# An antibody against Q0ATU2, mutation by mutation

Let's begin with the surface our binder covers. On the target, UniProt protein Q0ATU2, it spans strands, helices and loops, with lysines and arginines scattered among aromatic and aliphatic side chains.

Here is the target: MLDKKARIRTSREYRNVFEKGKRLSGRFLIIYYVENALDNNRFGFITNKKIGMAVIRNRIKRQLRAIVREYQGQVKNKHDIVLVARAGIGKSSFEGMEKDYIAIMKKAGLFARNANKID

And here is our starting antibody Fv: VH: QVQLVQSGAEVKKPGASVKVSCKASGYTFTSYDINWVRQATGQGLEWMGWMNPYSGNTGYAQKFQGRVTMTRNTSISTAYMELSSLRSEDTAVYYCARDLSYYETSYFDYWGQGTTVTVSS VL: QSVLTQPPSVSAAPGQKVTISCSGSSSNIGDNYVSWYQQLPGTAPKLLIYDNDERPSGIPDRFSGSKSGTSATLGITGLQTGDEADYYCGTWDSSLSAEYVFGGGTKLTVL

Structure prediction before any mutation:
Amino acid sequence: MLDKKARIRTSREYRNVFEKGKRLSGRFLIIYYVENALDNNRFGFITNKKIGMAVIRNRIKRQLRAIVREYQGQVKNKHDIVLVARAGIGKSSFEGMEKDYIAIMKKAGLFARNANKID
Amino acid sequence: QVQLVQSGAEVKKPGASVKVSCKASGYTFTSYDINWVRQATGQGLEWMGWMNPYSGNTGYAQKFQGRVTMTRNTSISTAYMELSSLRSEDTAVYYCARDLSYYETSYFDYWGQGTTVTVSS
Amino acid sequence: QSVLTQPPSVSAAPGQKVTISCSGSSSNIGDNYVSWYQQLPGTAPKLLIYDNDERPSGIPDRFSGSKSGTSATLGITGLQTGDEADYYCGTWDSSLSAEYVFGGGTKLTVL
Repeated sequence: MLDKKARIRTSREYRNVFEKGKRLSGRFLIIYYVENALDNNRFGFITNKKIGMAVIRNRIKRQLRAIVREYQGQVKNKHDIVLVARAGIGKSSFEGMEKDYIAIMKKAGLFARNANKID
Repeated sequence: QVQLVQSGAEVKKPGASVKVSCKASGYTFTSYDINWVRQATGQGLEWMGWMNPYSGNTGYAQKFQGRVTMTRNTSISTAYMELSSLRSEDTAVYYCARDLSYYETSYFDYWGQGTTVTVSS
Repeated sequence: QSVLTQPPSVSAAPGQKVTISCSGSSSNIGDNYVSWYQQLPGTAPKLLIYDNDERPSGIPDRFSGSKSGTSATLGITGLQTGDEADYYCGTWDSSLSAEYVFGGGTKLTVL
């Protein structure tokens, strides 16, 4: 579970990322990201209400949070990062979402090169 | 400049169908959903459904399920709404409106000019 | 009957302030961002407020929005005759098949 300090919590914080940040699209996800003035990263998660019922959206959010938690130690600090679920994500597997996240984060240059797991 | 331009007014008899078009310009058509909203004379706004131009997926209001079909042709950046089994109470102005496909907040930032559909015998 | 309840009409003099309420439930206003739309006579609706309290470019700051619990409020100060319009709140509702809902609308008259 992500620490409270590692969460984007207000609509204004989300809007700053959308307005000021860069955007990259993957198969199941879109990320928006921008440098912040903190010493840490913050993550936000958005599922489109049009995907369907709340139970499906909550499952997707839980899966995305688990993925982000697994790799958060490899992410360069001082970034606000919002993951947006694309239409059709409900048909993806956990492994499919995970691969998509890794690919997007690499394209964005957000993984630290020398951050091996021994840190 | 973002623009949504709709097809012209229609007069139909009860039991017929109507298909309204909405041509988009000034933005990437497949990056935003198209919603359809109608308004009978002197009445409020009534949401009918959304259509994702990238995937073709739709979500219809329960009231219109079974009577409405929302489609698109991405090569000409055009969305369509077809309403079948028309009744006199379907007489309204029909609007297309754009929202952000991948954003949880839903707001319609640009609207078409509206298409008047009159259903009378 | 509208899921979101608005007063049918409000009025005030030029230069004055008016508020328009929008009452809903936890499954709509409580859980979701609220938007407001202005519809001038004979025209399509126009986005006035989004995400509870944000203004799109070109909307003057005399228009404001807020949300508390299951209610939202549109505030208009410095009323002008050009503000005569119908005003609608709108939001997503999760209690049904994930439908978007509008309030019944409020007719503003500037006297």

HC and LC denote the binder's heavy and light chains, each numbered sequentially. Every structure is computed, and every verdict on binding comes from a prediction rather than a measurement. Each mutant is built on, and compared with, the best design so far, which I call the working design.

## 1. HC p.Ser106Pro + LC p.Glu54Lys

We start in CDR-H3 and CDR-L2. The starting antibody cannot be placed reliably on the target, so neither old residue has contacts to describe. The pair is predicted to be neutral, leaving an equally poor design whose placement remains uncertain.

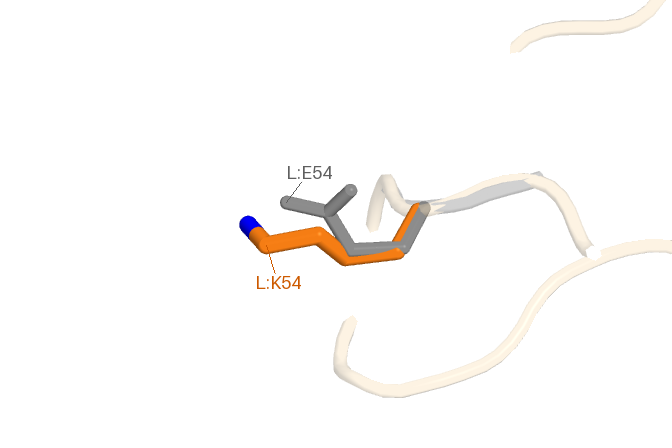
LC p.Glu54Lys, with the old side chain gray and the new orange; target residues, blue in close-ups, are too distant to appear. These views use one predicted model apiece and draw its polar contacts as dashes; the text follows the consensus of the predictions, so the two can differ.

## 2. HC p.Ser101Glu + LC p.Glu54Lys

Now the same lysine accompanies an acid in CDR-H3, replacing a serine with no assignable partners. Predicted affinity stays just as poor, and we have no dependable structure to interpret.

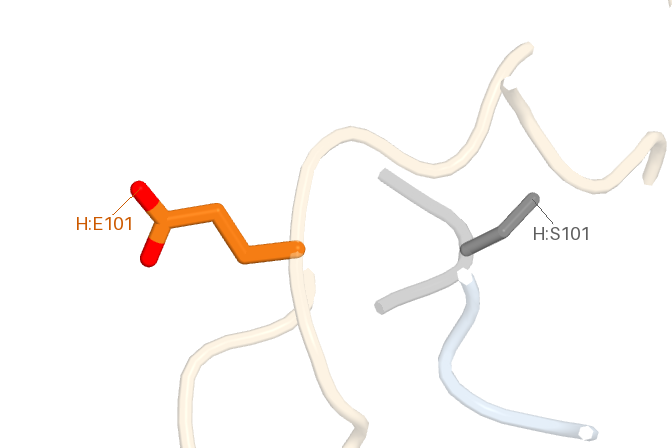
HC p.Ser101Glu, with no target residue near enough to draw.

## 3. HC p.Ser101Phe + LC p.Glu54Lys

What about an aromatic ring at that serine, again with the lysine? The modelled interface is no better and still unsettled, so we keep the starting sequence.

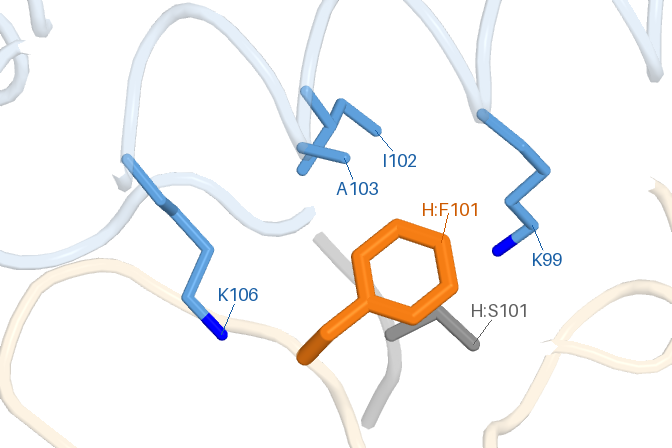
HC p.Ser101Phe, with target Lys99, Ile102, Ala103 and Lys106.

## 4. HC p.Ser31Gly + LC p.Asp31Asn

Here CDR-H1 loses a small side chain and CDR-L1 a negative charge, neither with established contacts. Predicted affinity increases greatly, and this becomes the working design.

We can now place the antibody. HC Gly31 makes backbone hydrogen bonds to target Arg23 and Ser25, and LC Asn31 makes one to target Lys49. Perhaps the loops settle more easily against the target, but we cannot credit either mutation alone.

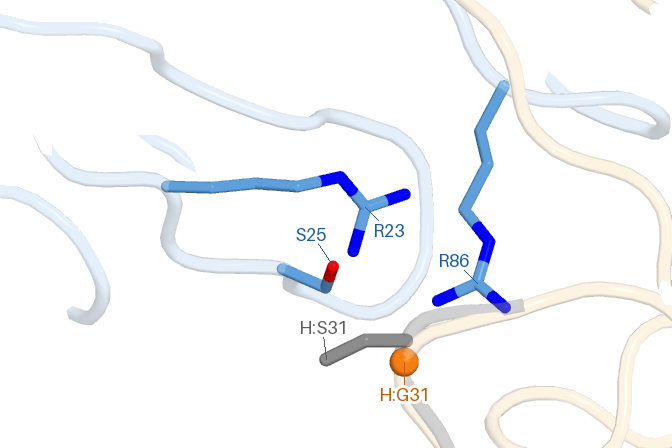
HC p.Ser31Gly, with the old binder overlaid on the new pose beside target Arg23, Ser25 and Arg86.

## 5. HC p.Asn57Tyr + HC p.Leu100Tyr + LC p.Glu54Lys

HC Asn57, in CDR-H2, rests against target Gly88. HC Leu100, in CDR-H3, grazes target Arg23 and Tyr32, while LC Glu54 has no stable partner. The modelled interface improves, and we carry all three mutations forward.

HC Tyr57 reaches across target Phe28, Gly88 and Lys91, and that broader packing plausibly helps. HC Tyr100 remains marginal, and LC Lys54 sits near a like charge, target Arg15. Elsewhere, HC Tyr102 gains contacts with target Arg15 and Glu19, while HC Ser101 and Tyr103 lose hydrogen bonds, so the cause may be distributed.

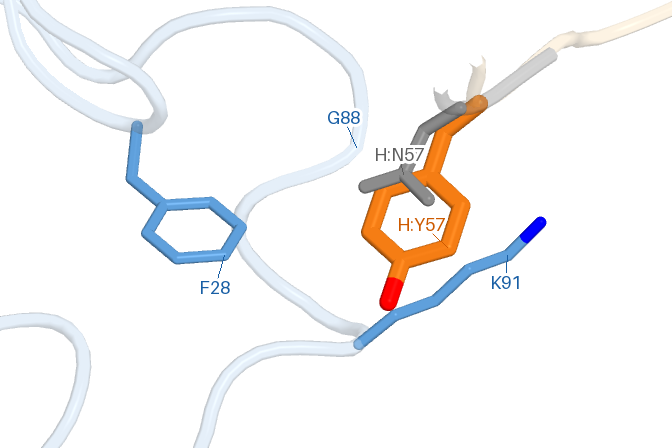
HC p.Asn57Tyr, with target Phe28, Gly88 and Lys91.

## 6. LC p.Asn31Thr

This asparagine holds target Lys49 through its backbone. Replacing it is predicted to be neutral, and the working design stands. Threonine keeps that bond and adds another to the same lysine, which may be worth little where water competes.

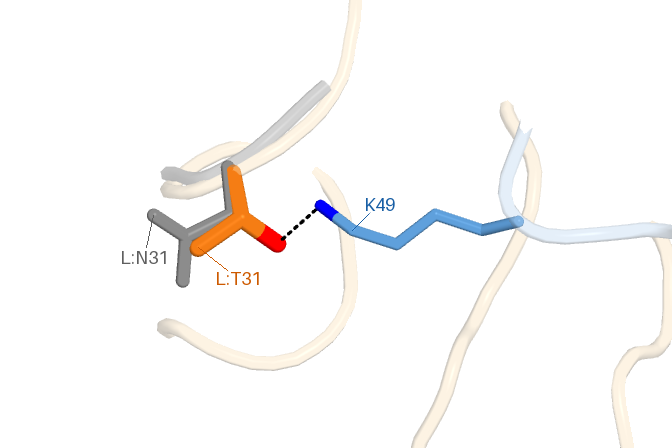
LC p.Asn31Thr beside target Lys49.

## 7. HC p.Tyr57Glu + LC p.Lys54Trp

Recall that HC Tyr57 lies against target Phe28, Gly88 and Lys91, with LC Lys54 near target Arg15. With these replacements, the modelled interface deteriorates sharply, and we discard them.

HC Glu57 forms a salt bridge with target Lys91 but loses Phe28. LC Trp54 leans on target Arg15, while HC Tyr102 loses its own packing there and its hydrogen bond to target Glu19. Either disturbance could outweigh the gains.

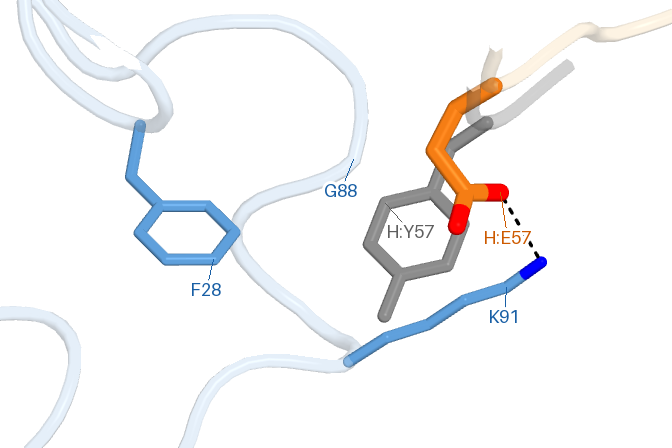
HC p.Tyr57Glu, with target Phe28, Gly88 and Lys91.

## 8. HC p.Glu104Gln + LC p.Asn31Asp

HC Glu104, in CDR-H3, only brushes target Ile46 and Asn48, and LC Asn31 has its backbone bond to target Lys49. Predicted affinity decreases slightly, so neither mutation stays.

HC Gln104 packs against target Ile46, and LC Asp31 trades the backbone bond for a salt bridge. Removing a CDR-H3 acid near this basic surface may carry a small cost.

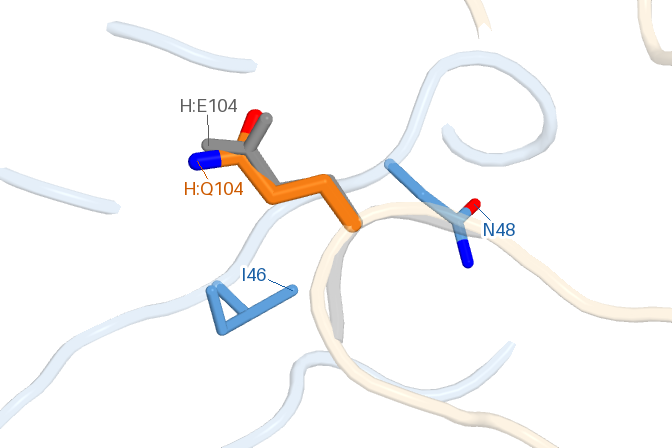
HC p.Glu104Gln, with target Ile46 and Asn48.

## 9. HC p.Tyr110Val + LC p.Asn31Asp

We repeat the mutation facing target Lys49 and also change HC Tyr110, a CDR-H3 residue without lasting target contact. Predicted affinity hardly moves, and we keep the working design.

HC Val110 is equally uninvolved. LC Asp31 retains the backbone bond this time, adding packing and a salt bridge without evident reward.

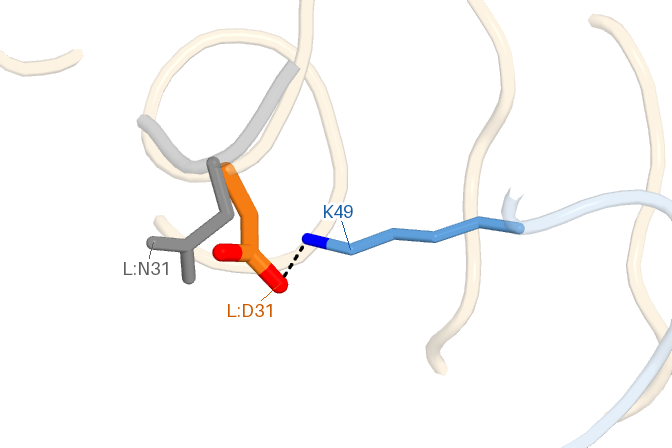
LC p.Asn31Asp beside target Lys49.

## 10. HC p.Tyr57Glu + HC p.Ser101Asp + LC p.Asp53Asn

HC Tyr57 covers target Phe28, Gly88 and Lys91, and HC Ser101 makes a backbone hydrogen bond to target Tyr32. LC Asp53, in CDR-L2, has no consistent partner. The combination is predicted to be slightly beneficial and becomes our working design.

HC Asp101 keeps the backbone bond, nestles against target Ile30 and Val84, and forms a salt bridge with target Lys50. HC Glu57 gives up target Phe28, and LC Asn53 remains unengaged. My inference is that the short acid fits well enough to offset the lost ring.

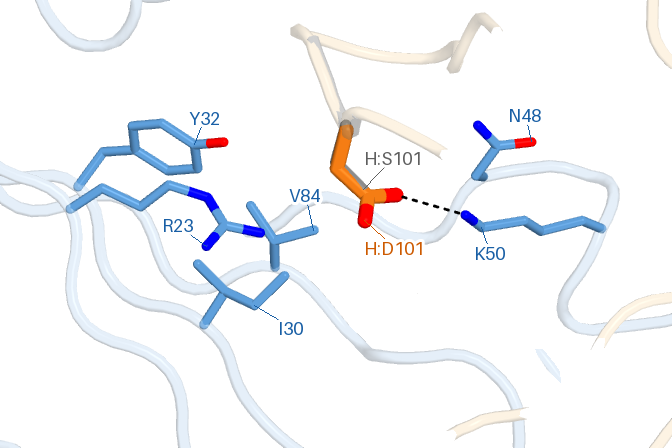
HC p.Ser101Asp among target residues including Ile30, Tyr32, Lys50 and Val84.

## 11. HC p.Thr105Ala + LC p.Asn31Asp + LC p.Asn32Thr

HC Thr105, in CDR-H3, bonds through its backbone to target Asn48. LC Asn31 bonds to target Lys49, which LC Asn32 merely skims. The modelled interface holds about level, so nothing is adopted.

HC Ala105 loses the bond, LC Asp31 adds a salt bridge, and LC Thr32 stays peripheral. HC Asp33 also pairs with target Lys50. Gains and losses may simply cancel.

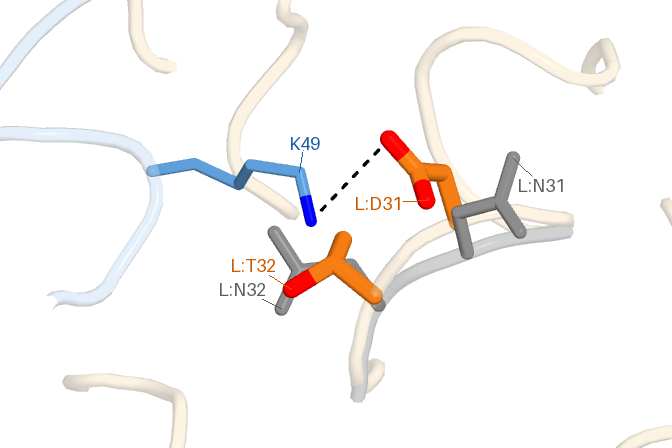
LC p.Asn31Asp + LC p.Asn32Thr beside target Lys49.

## 12. HC p.Ser55Ala + LC p.Lys54Arg

HC Ser55, in CDR-H2, touches target Arg27, and LC Lys54 neighbours target Arg15. This pair is predicted to be neutral and is left behind.

Alanine preserves the packing, suggesting the hydroxyl is dispensable. Arginine reaches target Glu19 for a salt bridge, but possible repulsion from Arg15 remains.

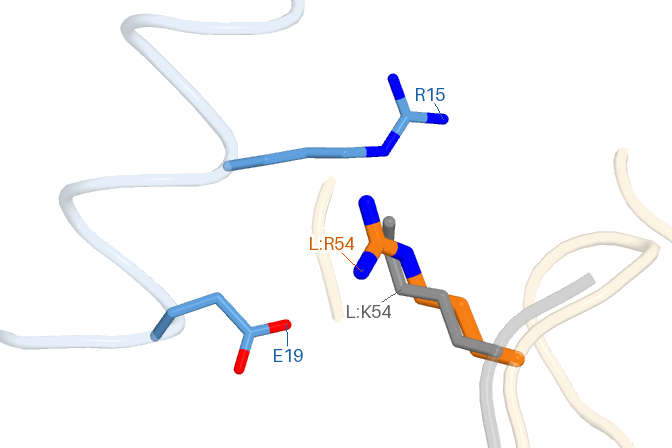
LC p.Lys54Arg, with target Arg15 and Glu19.

## 13. HC p.Asp101Ser + LC p.Asn31Asp + LC p.Asn53Asp

All three positions return to their starting residues. Beforehand, HC Asp101 engages target Ile30, Tyr32, Lys50 and Val84, LC Asn31 holds target Lys49, and LC Asn53 has no regular contact. Predicted affinity decreases steeply, and the working design stays.

HC Ser101 makes only glancing contacts, LC Asp31 bridges to target Lys49, and LC Asp53 remains unengaged. Since LC Asp31 is tolerated in mutants 9 and 11, losing HC Asp101 is the likeliest cause, though it is not isolated. Notice that mutant 7 also combines HC Glu57 with HC Ser101.

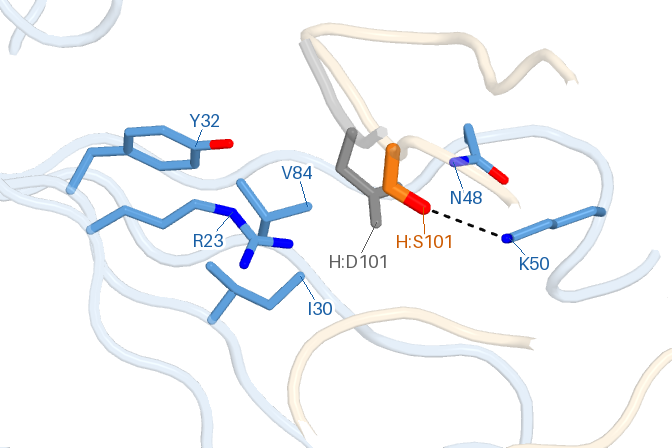
HC p.Asp101Ser among target residues including Ile30, Tyr32, Lys50 and Val84.

## 14. HC p.Gly31Gln + HC p.Ser55Asp + LC p.Asn31Glu

HC Gly31 bonds to target Arg23 and Ser25, HC Ser55 meets target Arg27, and LC Asn31 holds target Lys49. We see essentially no change in predicted affinity and retain the working design.

Both acids form salt bridges with their existing partners, while HC Asn52 loses a hydrogen bond to target Ala87. HC Gln31 preserves the backbone bonds, so glycine appears unnecessary here, and the contacts leave the jump in mutant 4 unexplained.

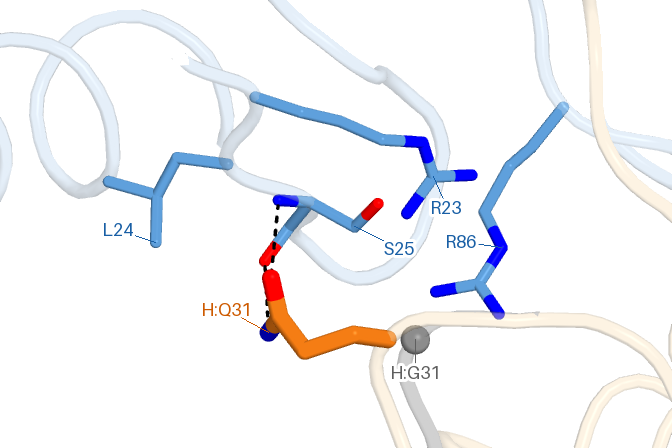
HC p.Gly31Gln, with target Arg23, Leu24, Ser25 and Arg86.

## What this target asks of a binder

Our best design overall is mutant 10, with a confidently modelled interface and far higher predicted affinity than the start. It carries HC p.Ser31Gly + HC p.Asn57Glu + HC p.Leu100Tyr + HC p.Ser101Asp + LC p.Asp31Asn + LC p.Asp53Asn + LC p.Glu54Lys.

Here is its sequence: VH: QVQLVQSGAEVKKPGASVKVSCKASGYTFTGYDINWVRQATGQGLEWMGWMNPYSGETGYAQKFQGRVTMTRNTSISTAYMELSSLRSEDTAVYYCARDYDYYETSYFDYWGQGTTVTVSS VL: QSVLTQPPSVSAAPGQKVTISCSGSSSNIGNNYVSWYQQLPGTAPKLLIYDNNKRPSGIPDRFSGSKSGTSATLGITGLQTGDEADYYCGTWDSSLSAEYVFGGGTKLTVL

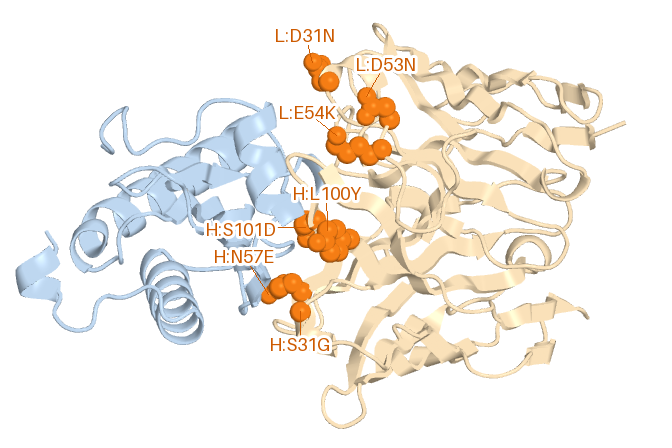
The whole complex, with the target pale blue, the binder pale orange and side chains that differ from the start as orange spheres.

So what should you take home? The predictions favor well-placed short acids: HC Asp101 and Asp99 at target Lys50, HC Asp33 at target Arg86, and LC Asp51 at target Arg15. Aromatics supply packing, with HC Tyr102 and Tyr103 on the helix around target Arg15, and HC Trp50 and Tyr54 on target loops. Of these positions, only HC 101 is varied, so the others rest on modelled contacts alone.

Position 31 in each binder chain bonds through its backbone and accepts several side chains. At HC 57, tyrosine appears useful, and glutamate is tolerated only in designs that also carry HC Asp101 and LC Asn53. The predictions argue against giving up both that ring and that aspartate, and against counting on extra salt bridges to target Lys49 or Arg27, which bring no clear predicted gain.